The target, a (2Fe-2S) ferredoxin domain-containing protein from Bacillota: MISIEVCVGSSCHLKGARDVIDAFNNEIKHHGLERKVFLTGAFCLGKCLNGVTIKIDDELILEVTPEIVPDIFQSRVLDVLGV

The starting design, a 90-residue minibinder: QSQQEIYDFFMYAVNFINEVFRRNGLPERPFVAGPELESMAEAMARYADTVRNNADAILDGIKDEDDKSRFRFARNMIFKGHREILKLLQ

Structure prediction before any mutation:
């Protein structure tokens, strides 16, 4: 089980967070990984200056946009799971 | 996490889930709670129970697979907010 948490709670990033959530949901669905990836929101992590912050297991990734989600999913989910 | 941070997080989830309900012609479910910690925790528990108990019917009423994913995401946030408020009561 890989945990992906998307930071929410800053009004300046609420729309951006939804777009990132949608991008991760699409990747999970496309690869059939609904049982191996847990996607949820995270409390504000205090790093909302330059985009959406996510946490994958124990690692923070800053400045996430929907456009880079497939690359993150490849390196942090698909490669880790060996798929 | 402070009570205010948990409330803000929970309200994000409530607003998000109600957008899904509205898009799909389902009854919206407002969150109403008093400001005291125990009152808020009890209201969050009731809201979470309502979402949990109606999840299958809600999912059956959603046609769009993307909206089903959004519902599941918001539901998980509602459960997380409830768990976090309970930690403040301990």
């Amino acid at each position: 089980m890989i945990s992906i948490e998307v930071c929410v709670g800053s009004s300046c990033h609420l729309k951006g967070a939804r777009d990132v959530i949608d991008a991760f949901n699409n990747e999970i669905k496309h690869h059939g990984l609904e049982r191996k990836v847990f996607l949820t929101g995270a409390f504000c992590l205090g790093k909302c200056l330059n985009g959406v912050t996510i946490k994958i297991d124990d690692e923070l990734i800053l400045e996430v946009t929907p456009e880079i989600v497939p690359d993150i999913f490849q390196s942090r989910v698909l490669d880790v799971l060996g798929v | 996490q402070s009570q205010q941070e948990i409330y803000d997080f929970f309200m994000y989830a409530v607003n998000f889930i109600n957008e899904v309900f509205r898009r799909n012609g389902l009854p919206e479910r407002p969150f109403v709670a008093g400001p005291e910690l125990e009152s808020m925790a009890e209201a969050m528990a009731r809201y979470a129970d309502t979402v949990r108990n109606n999840a299958d019917a809600i999912l059956d009423g959603i046609k769009d697979e993307d909206d089903k994913s959004r519902f599941r995401f918001a539901r998980n946030m509602i459960f997380k907010g409830h768990r976090e408020i309970l930690k403040l009561l301990q």

The site on the target spans a helical face (A17, R18, I21, D22, N25, N26, K29), strand residues (E5, V6, F38 to A42) and loop residues V8 and F43. The binder meets it mainly with helices 1 and 3. However reasonable they look, all structures and binding effects here are computed, not measured.

## F16M and E65N

What happens when the binder takes F16M in helix 1 and E65N in helix 3? Computed binding goes up, and both mutations are carried forward. M16 lies against target R18 as the phenylalanine did, and N65, like the glutamate, only grazes target K29. These similar contacts don't explain the gain, and neither mutation can be credited alone.

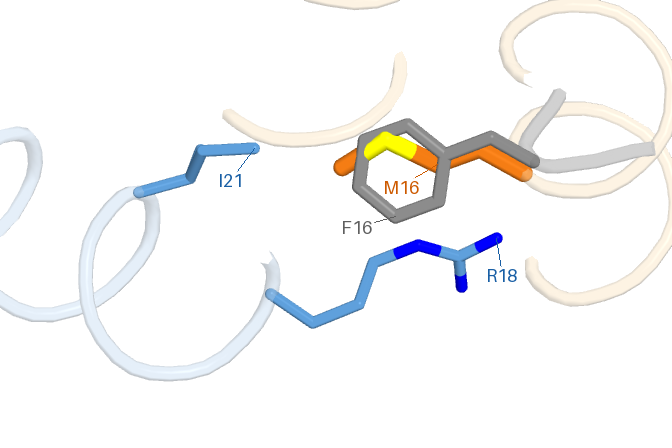
F16M near target R18 and I21, with the old side chain gray, the new one orange and target residues blue. Each close-up shows one of several predicted models, with close polar atoms joined by dashes; the text goes by what most predictions agree on, which may be fewer bonds.

## E19W

How does E19W, in helix 1, compare with the best design so far? It is predicted to weaken binding. The glutamate forms a salt bridge with target R18. Tryptophan rests against that arginine but cannot pair with its charge, and binder M16 loses its contact there, which together probably explain the decline.

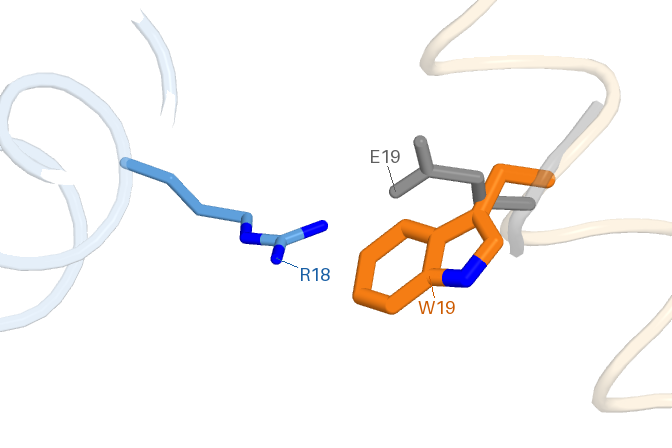
E19W beside target R18.

## F9V

What does F9V do in helix 1? It is expected to hurt badly. The phenylalanine covers target V8, G41, A42 and F43, and with valine the binder has no reliable modelled placement. Valine is hydrophobic too, but presumably too short to span this patch.

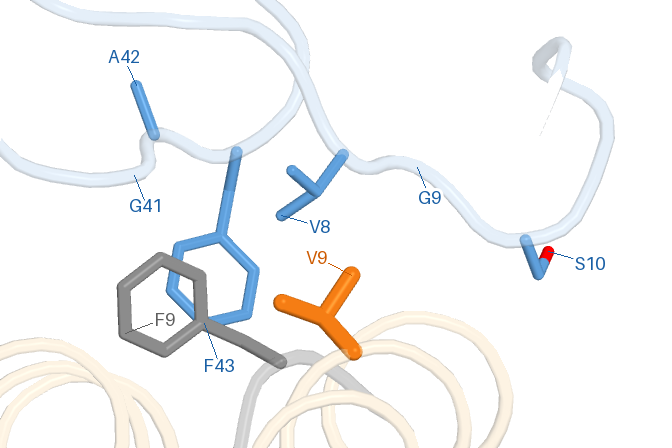
F9V with target V8, G41, A42 and F43.

## N76Q and K80Y

How does a candidate with N76Q and K80Y in helix 3 fare? It is a far poorer predicted binder. Originally, N76 touches target F38, while K80 forms a salt bridge with target E5, hydrogen-bonds to the G41 backbone and contacts F43. The candidate cannot be placed with confidence. Losing the charge is a plausible cause, though the two mutations can't be separated.

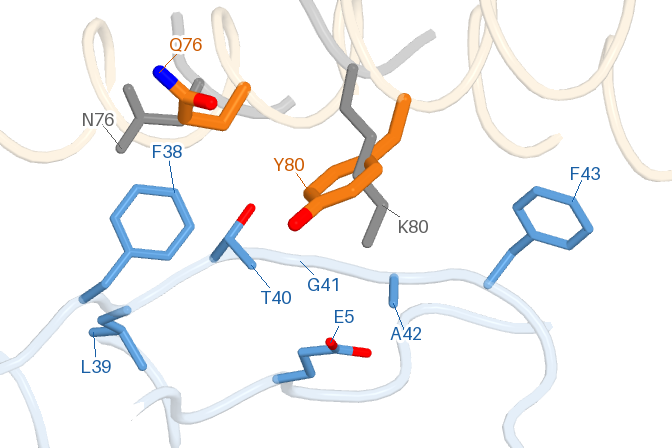
N76Q and K80Y with target E5, F38, G41 and F43.

## F73Y

What follows from F73Y in helix 3? The mutation is predicted to destabilize the complex severely. F73 nestles among target I21, L39, T40 and G41, whereas the tyrosine version yields no dependable pose. The added hydroxyl may lack room or a hydrogen-bond partner in this snug spot.

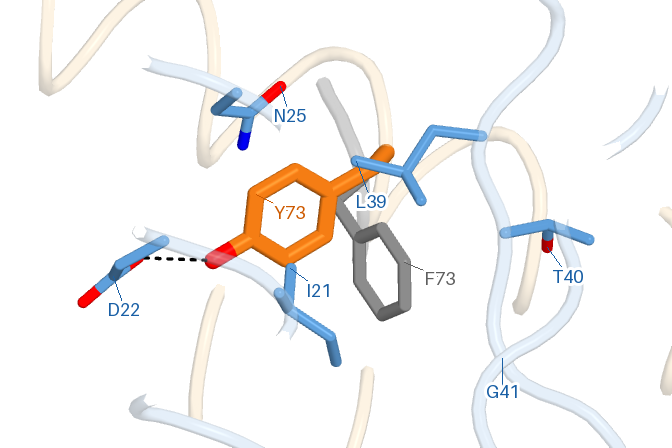
F73Y among target I21, L39, T40 and G41.

## E5W and F9W

What is the effect of E5W and F9W together in helix 1? Computed binding goes down. Binder residue 5, which only brushed target F43, now contacts G9, S10 and F43 and hydrogen-bonds to the backbone of V8 and G9. W9 keeps target V8 and F43 but trades G41 and A42 for L14, A17, R18 and I21.

The pose shifts: binder Y12 gains a hydrogen bond to target D22 but leaves V8, and binder Q1 and M16 lose contacts. The bulky rings seem to impose a less favorable fit, though neither is tested alone.

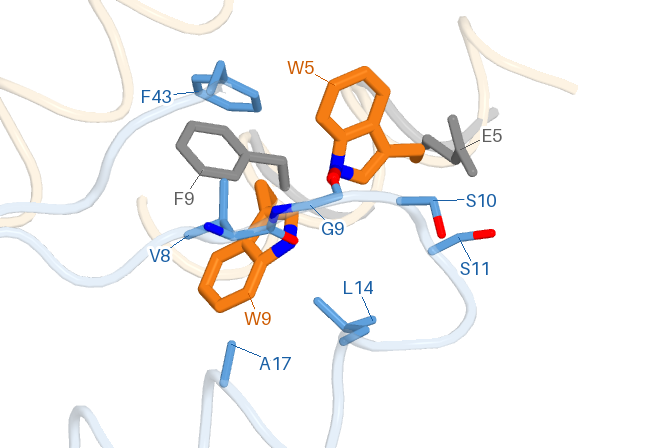
E5W and F9W near target V8, G9, S10, L14 and F43, with the old binder laid onto the new pose.

## F9E

Does F9E in helix 1 help or hurt? It is expected to hurt. Glutamate keeps target A42 and F43 and hydrogen-bonds to the F43 backbone, but gives up V8 and G41. The pose moves, with binder D8 and Y12 replacing Q1 and I6 against target F43, and binder R70 nearing the like charge of target R18. A new hydrogen bond apparently cannot replace the ring's nonpolar coverage.

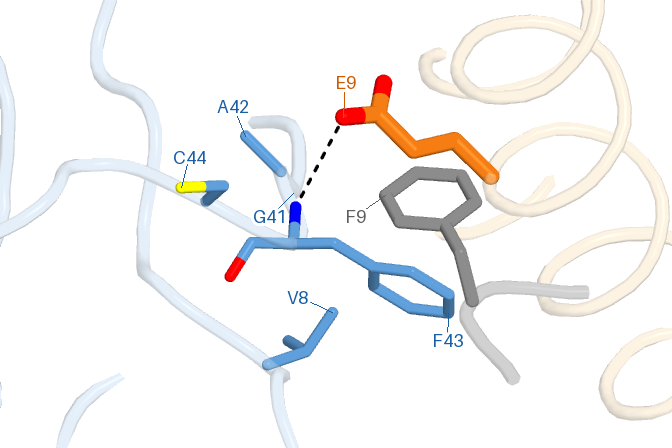
F9E with target V8, G41, A42 and F43.

## M44I

What comes of M44I in helix 2? It is predicted to strengthen binding and joins the best design so far. Neither side chain touches the target consistently, so contacts offer no explanation. Isoleucine might improve the binder's internal packing.

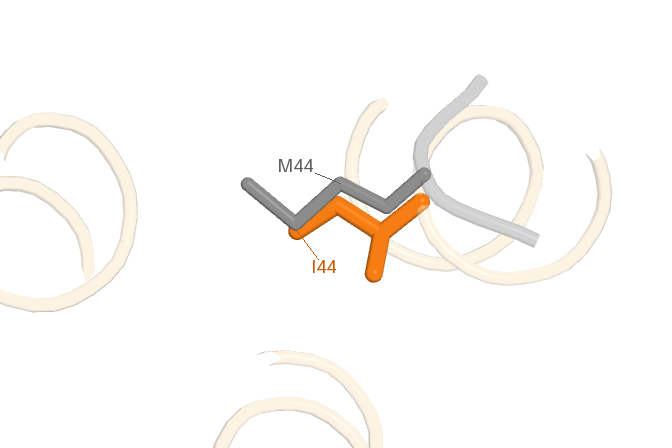
M44I, with no target residue close enough to draw.

## K80F

How does the complex respond to K80F in helix 3? Computed binding falls sharply. The ring lies against target E5, T40 and A42, but the lysine's salt bridge to E5, hydrogen bond to G41 and contact with F43 are gone. Binder Y12 also loses the hydrogen bond and packing it makes with target R18 in the best design so far. Position 80 appears to need its charged, hydrogen-bonding tip.

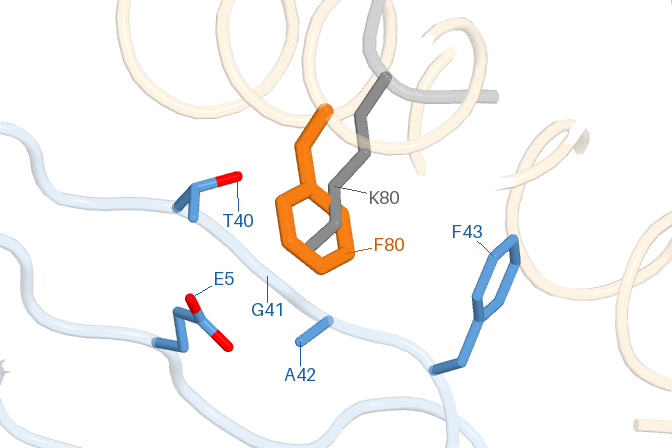
K80F with target E5, T40, G41, A42 and F43.

## S69G

What difference does S69G make in helix 3? Predicted binding stays about the same, and the mutation is not kept. Serine rests against target N25, while glycine hydrogen-bonds to it through the backbone. Binder F73 and N65 gain contacts, but binder Y12 lets go of target R18 and binder D66 loses its salt bridge to target K29. The changes may roughly cancel.

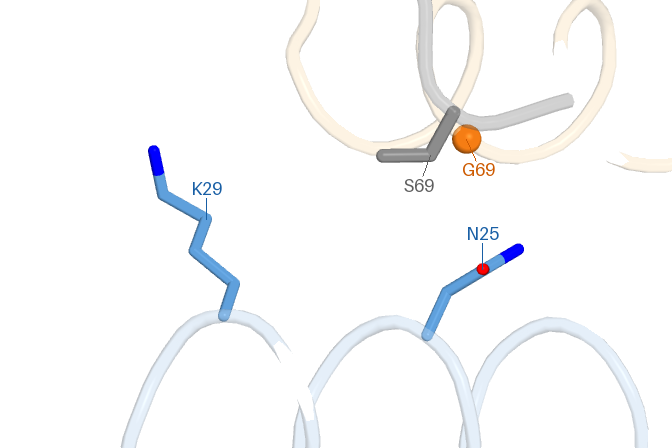
S69G near target N25 and K29.

## R70N

Where does R70N, in helix 3, leave the design? It becomes a much poorer predicted binder. Arginine forms a salt bridge with target D22, but the shorter, neutral asparagine only skims R18, D22 and N25. Binder Y12 also stops packing against target R18. The missing charge pair is the likeliest cause.

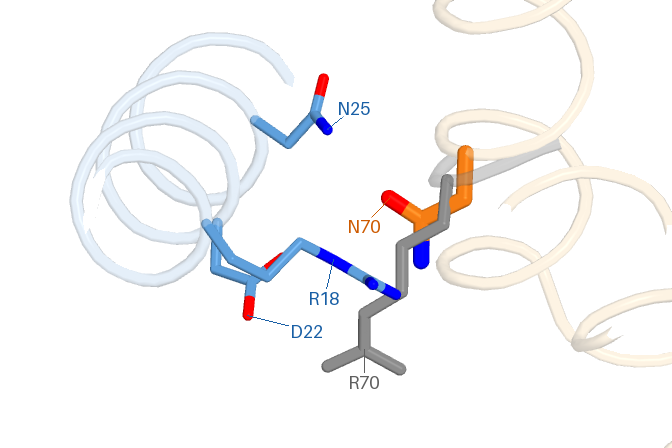
R70N with target R18, D22 and N25.

## F9L and K80I

What results from pairing F9L in helix 1 with K80I in helix 3? The pair is predicted to weaken binding greatly. Leucine reaches target A42 and F43 but misses V8 and G41. Isoleucine loses the lysine's polar bonds and hardly reaches target T40. Binder Q1, I6 and E84 all leave target F43, although binder D8 arrives. Either mutation could account for much of the loss.

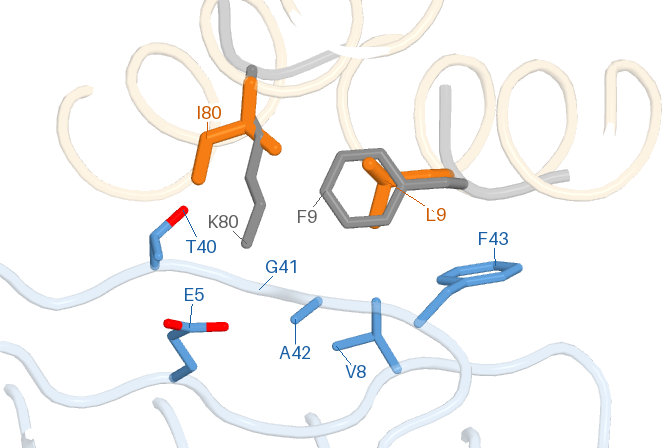
F9L and K80I with target E5, V8, T40, G41, A42 and F43.

## F9E with I44

How does F9E fare now that the binder carries M44I? It is expected to hurt a great deal. Glutamate again contacts target A42 and F43, with a hydrogen bond to the F43 backbone, and abandons V8 and G41. Binder Q1 and I6 again yield F43 to D8 and Y12, and Y12 loses its hydrogen bond to target R18. This reinforces the case for phenylalanine.

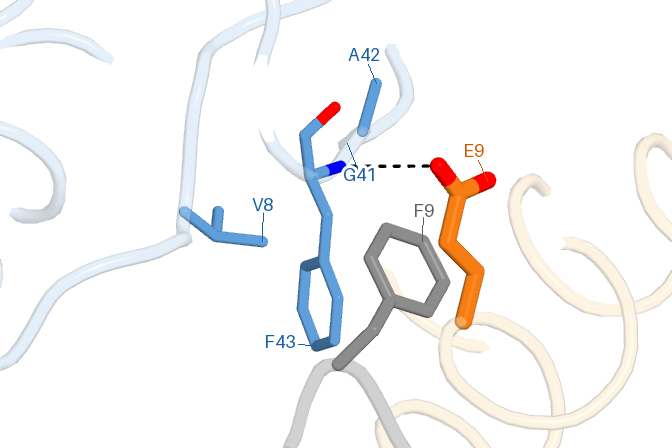
F9E with target V8, G41, A42 and F43.

## V20I

What does V20I in helix 1 bring? It is predicted to stabilize the complex and is carried forward. Neither residue makes lasting contact with the target, so the reason is unclear. The extra carbon may fill space within the binder and steady the helix.

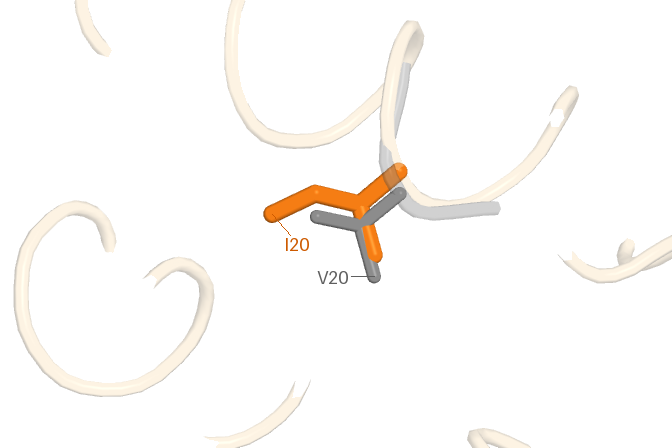
V20I, with no target residue near enough to show.

## Y12L

Which way does Y12L in helix 1 move computed binding? It goes steeply down. Tyrosine contacts target V8 and R18 and hydrogen-bonds to R18. Leucine keeps V8 and picks up L14 but loses the arginine, as does binder M16. Tyrosine probably suits this boundary because it serves both a nonpolar and a charged neighbor.

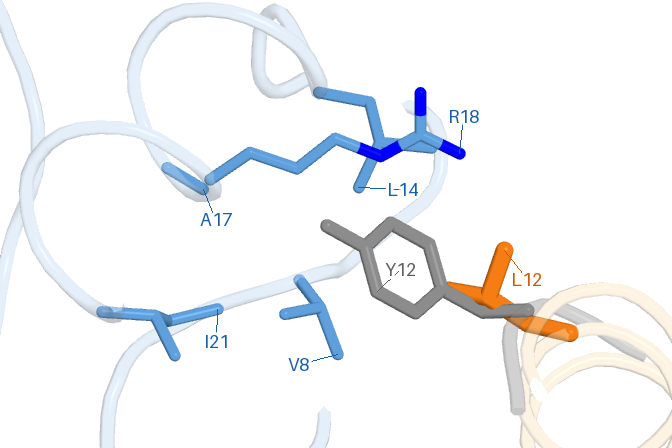
Y12L with target V8, L14 and R18.

## M77I

How does M77I in helix 3 turn out? This candidate is a far poorer predicted binder. M77 contacts target V8 and G41, and its backbone hydrogen-bonds to T40. Isoleucine retains only G41, while binder Y12 loses its hydrogen bond to target R18 and binder M16 its contact there. The branched side chain likely lacks methionine's reach and flexibility.

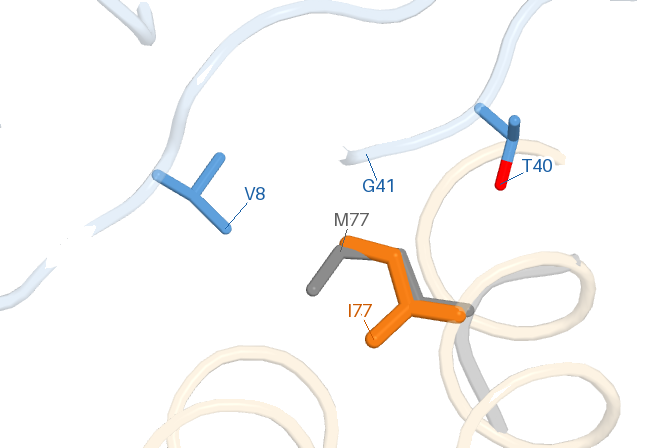
M77I with target V8, T40 and G41.

## Y12L and N76Q

What happens when Y12L in helix 1 is combined with N76Q in helix 3? The combination is predicted to destabilize the complex greatly. In the best design so far, Y12 bridges target V8 and R18, and N76 touches target F38 and T40 and hydrogen-bonds to the L39 backbone. With both replaced, the pose is uncertain. Y12L is already very costly alone, so the effect of N76Q remains unknown.

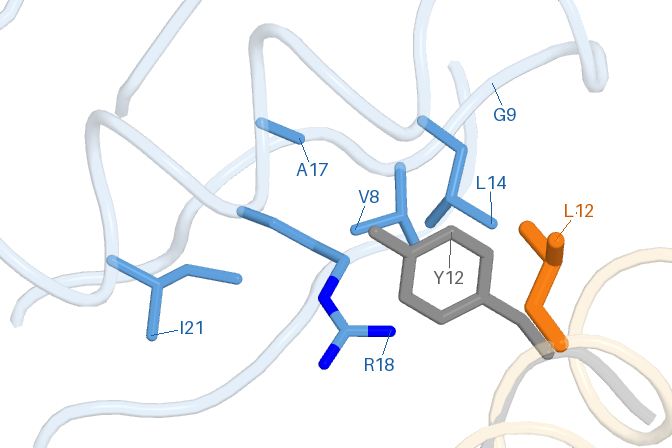
Y12L with target V8, L14 and R18.

## What the predictions favor

The best design overall carries F16M, E65N, M44I and V20I. It is a far better predicted binder than the start, with a confidently modelled interface.

Its sequence: QSQQEIYDFFMYAVNMINEIFRRNGLPERPFVAGPELESMAEAIARYADTVRNNADAILDGIKDNDDKSRFRFARNMIFKGHREILKLLQ

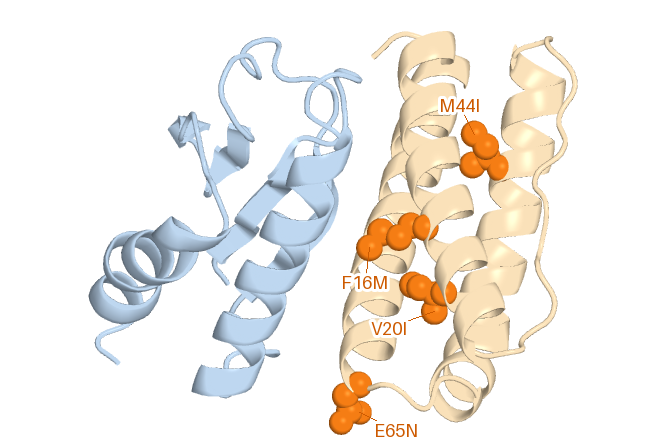
The final complex, with the target pale blue, the binder pale orange and side chains that differ from the start as orange spheres.

The predictions favor nonpolar cover for the target's strand and loop surface: binder F9 over V8 and G41 to F43, binder F73 between I21 and L39 to G41, and a long, flexible M77 reaching V8. Around this core, they favor complementary charges, with binder K80 facing target E5, R70 facing D22 and E19 facing R18. Binder Y12 adds a ring and a hydrogen bond at target R18. Position 69 tolerates glycine, and the gains from isoleucine at 20 and 44 suggest looking beyond the contact surface too.

The changes to avoid, by these predictions, are smaller or charged residues at 9, a hydroxyl on the ring at 73, branched aliphatic replacements at 12 and 77, and neutral residues at 19, 70 and 80.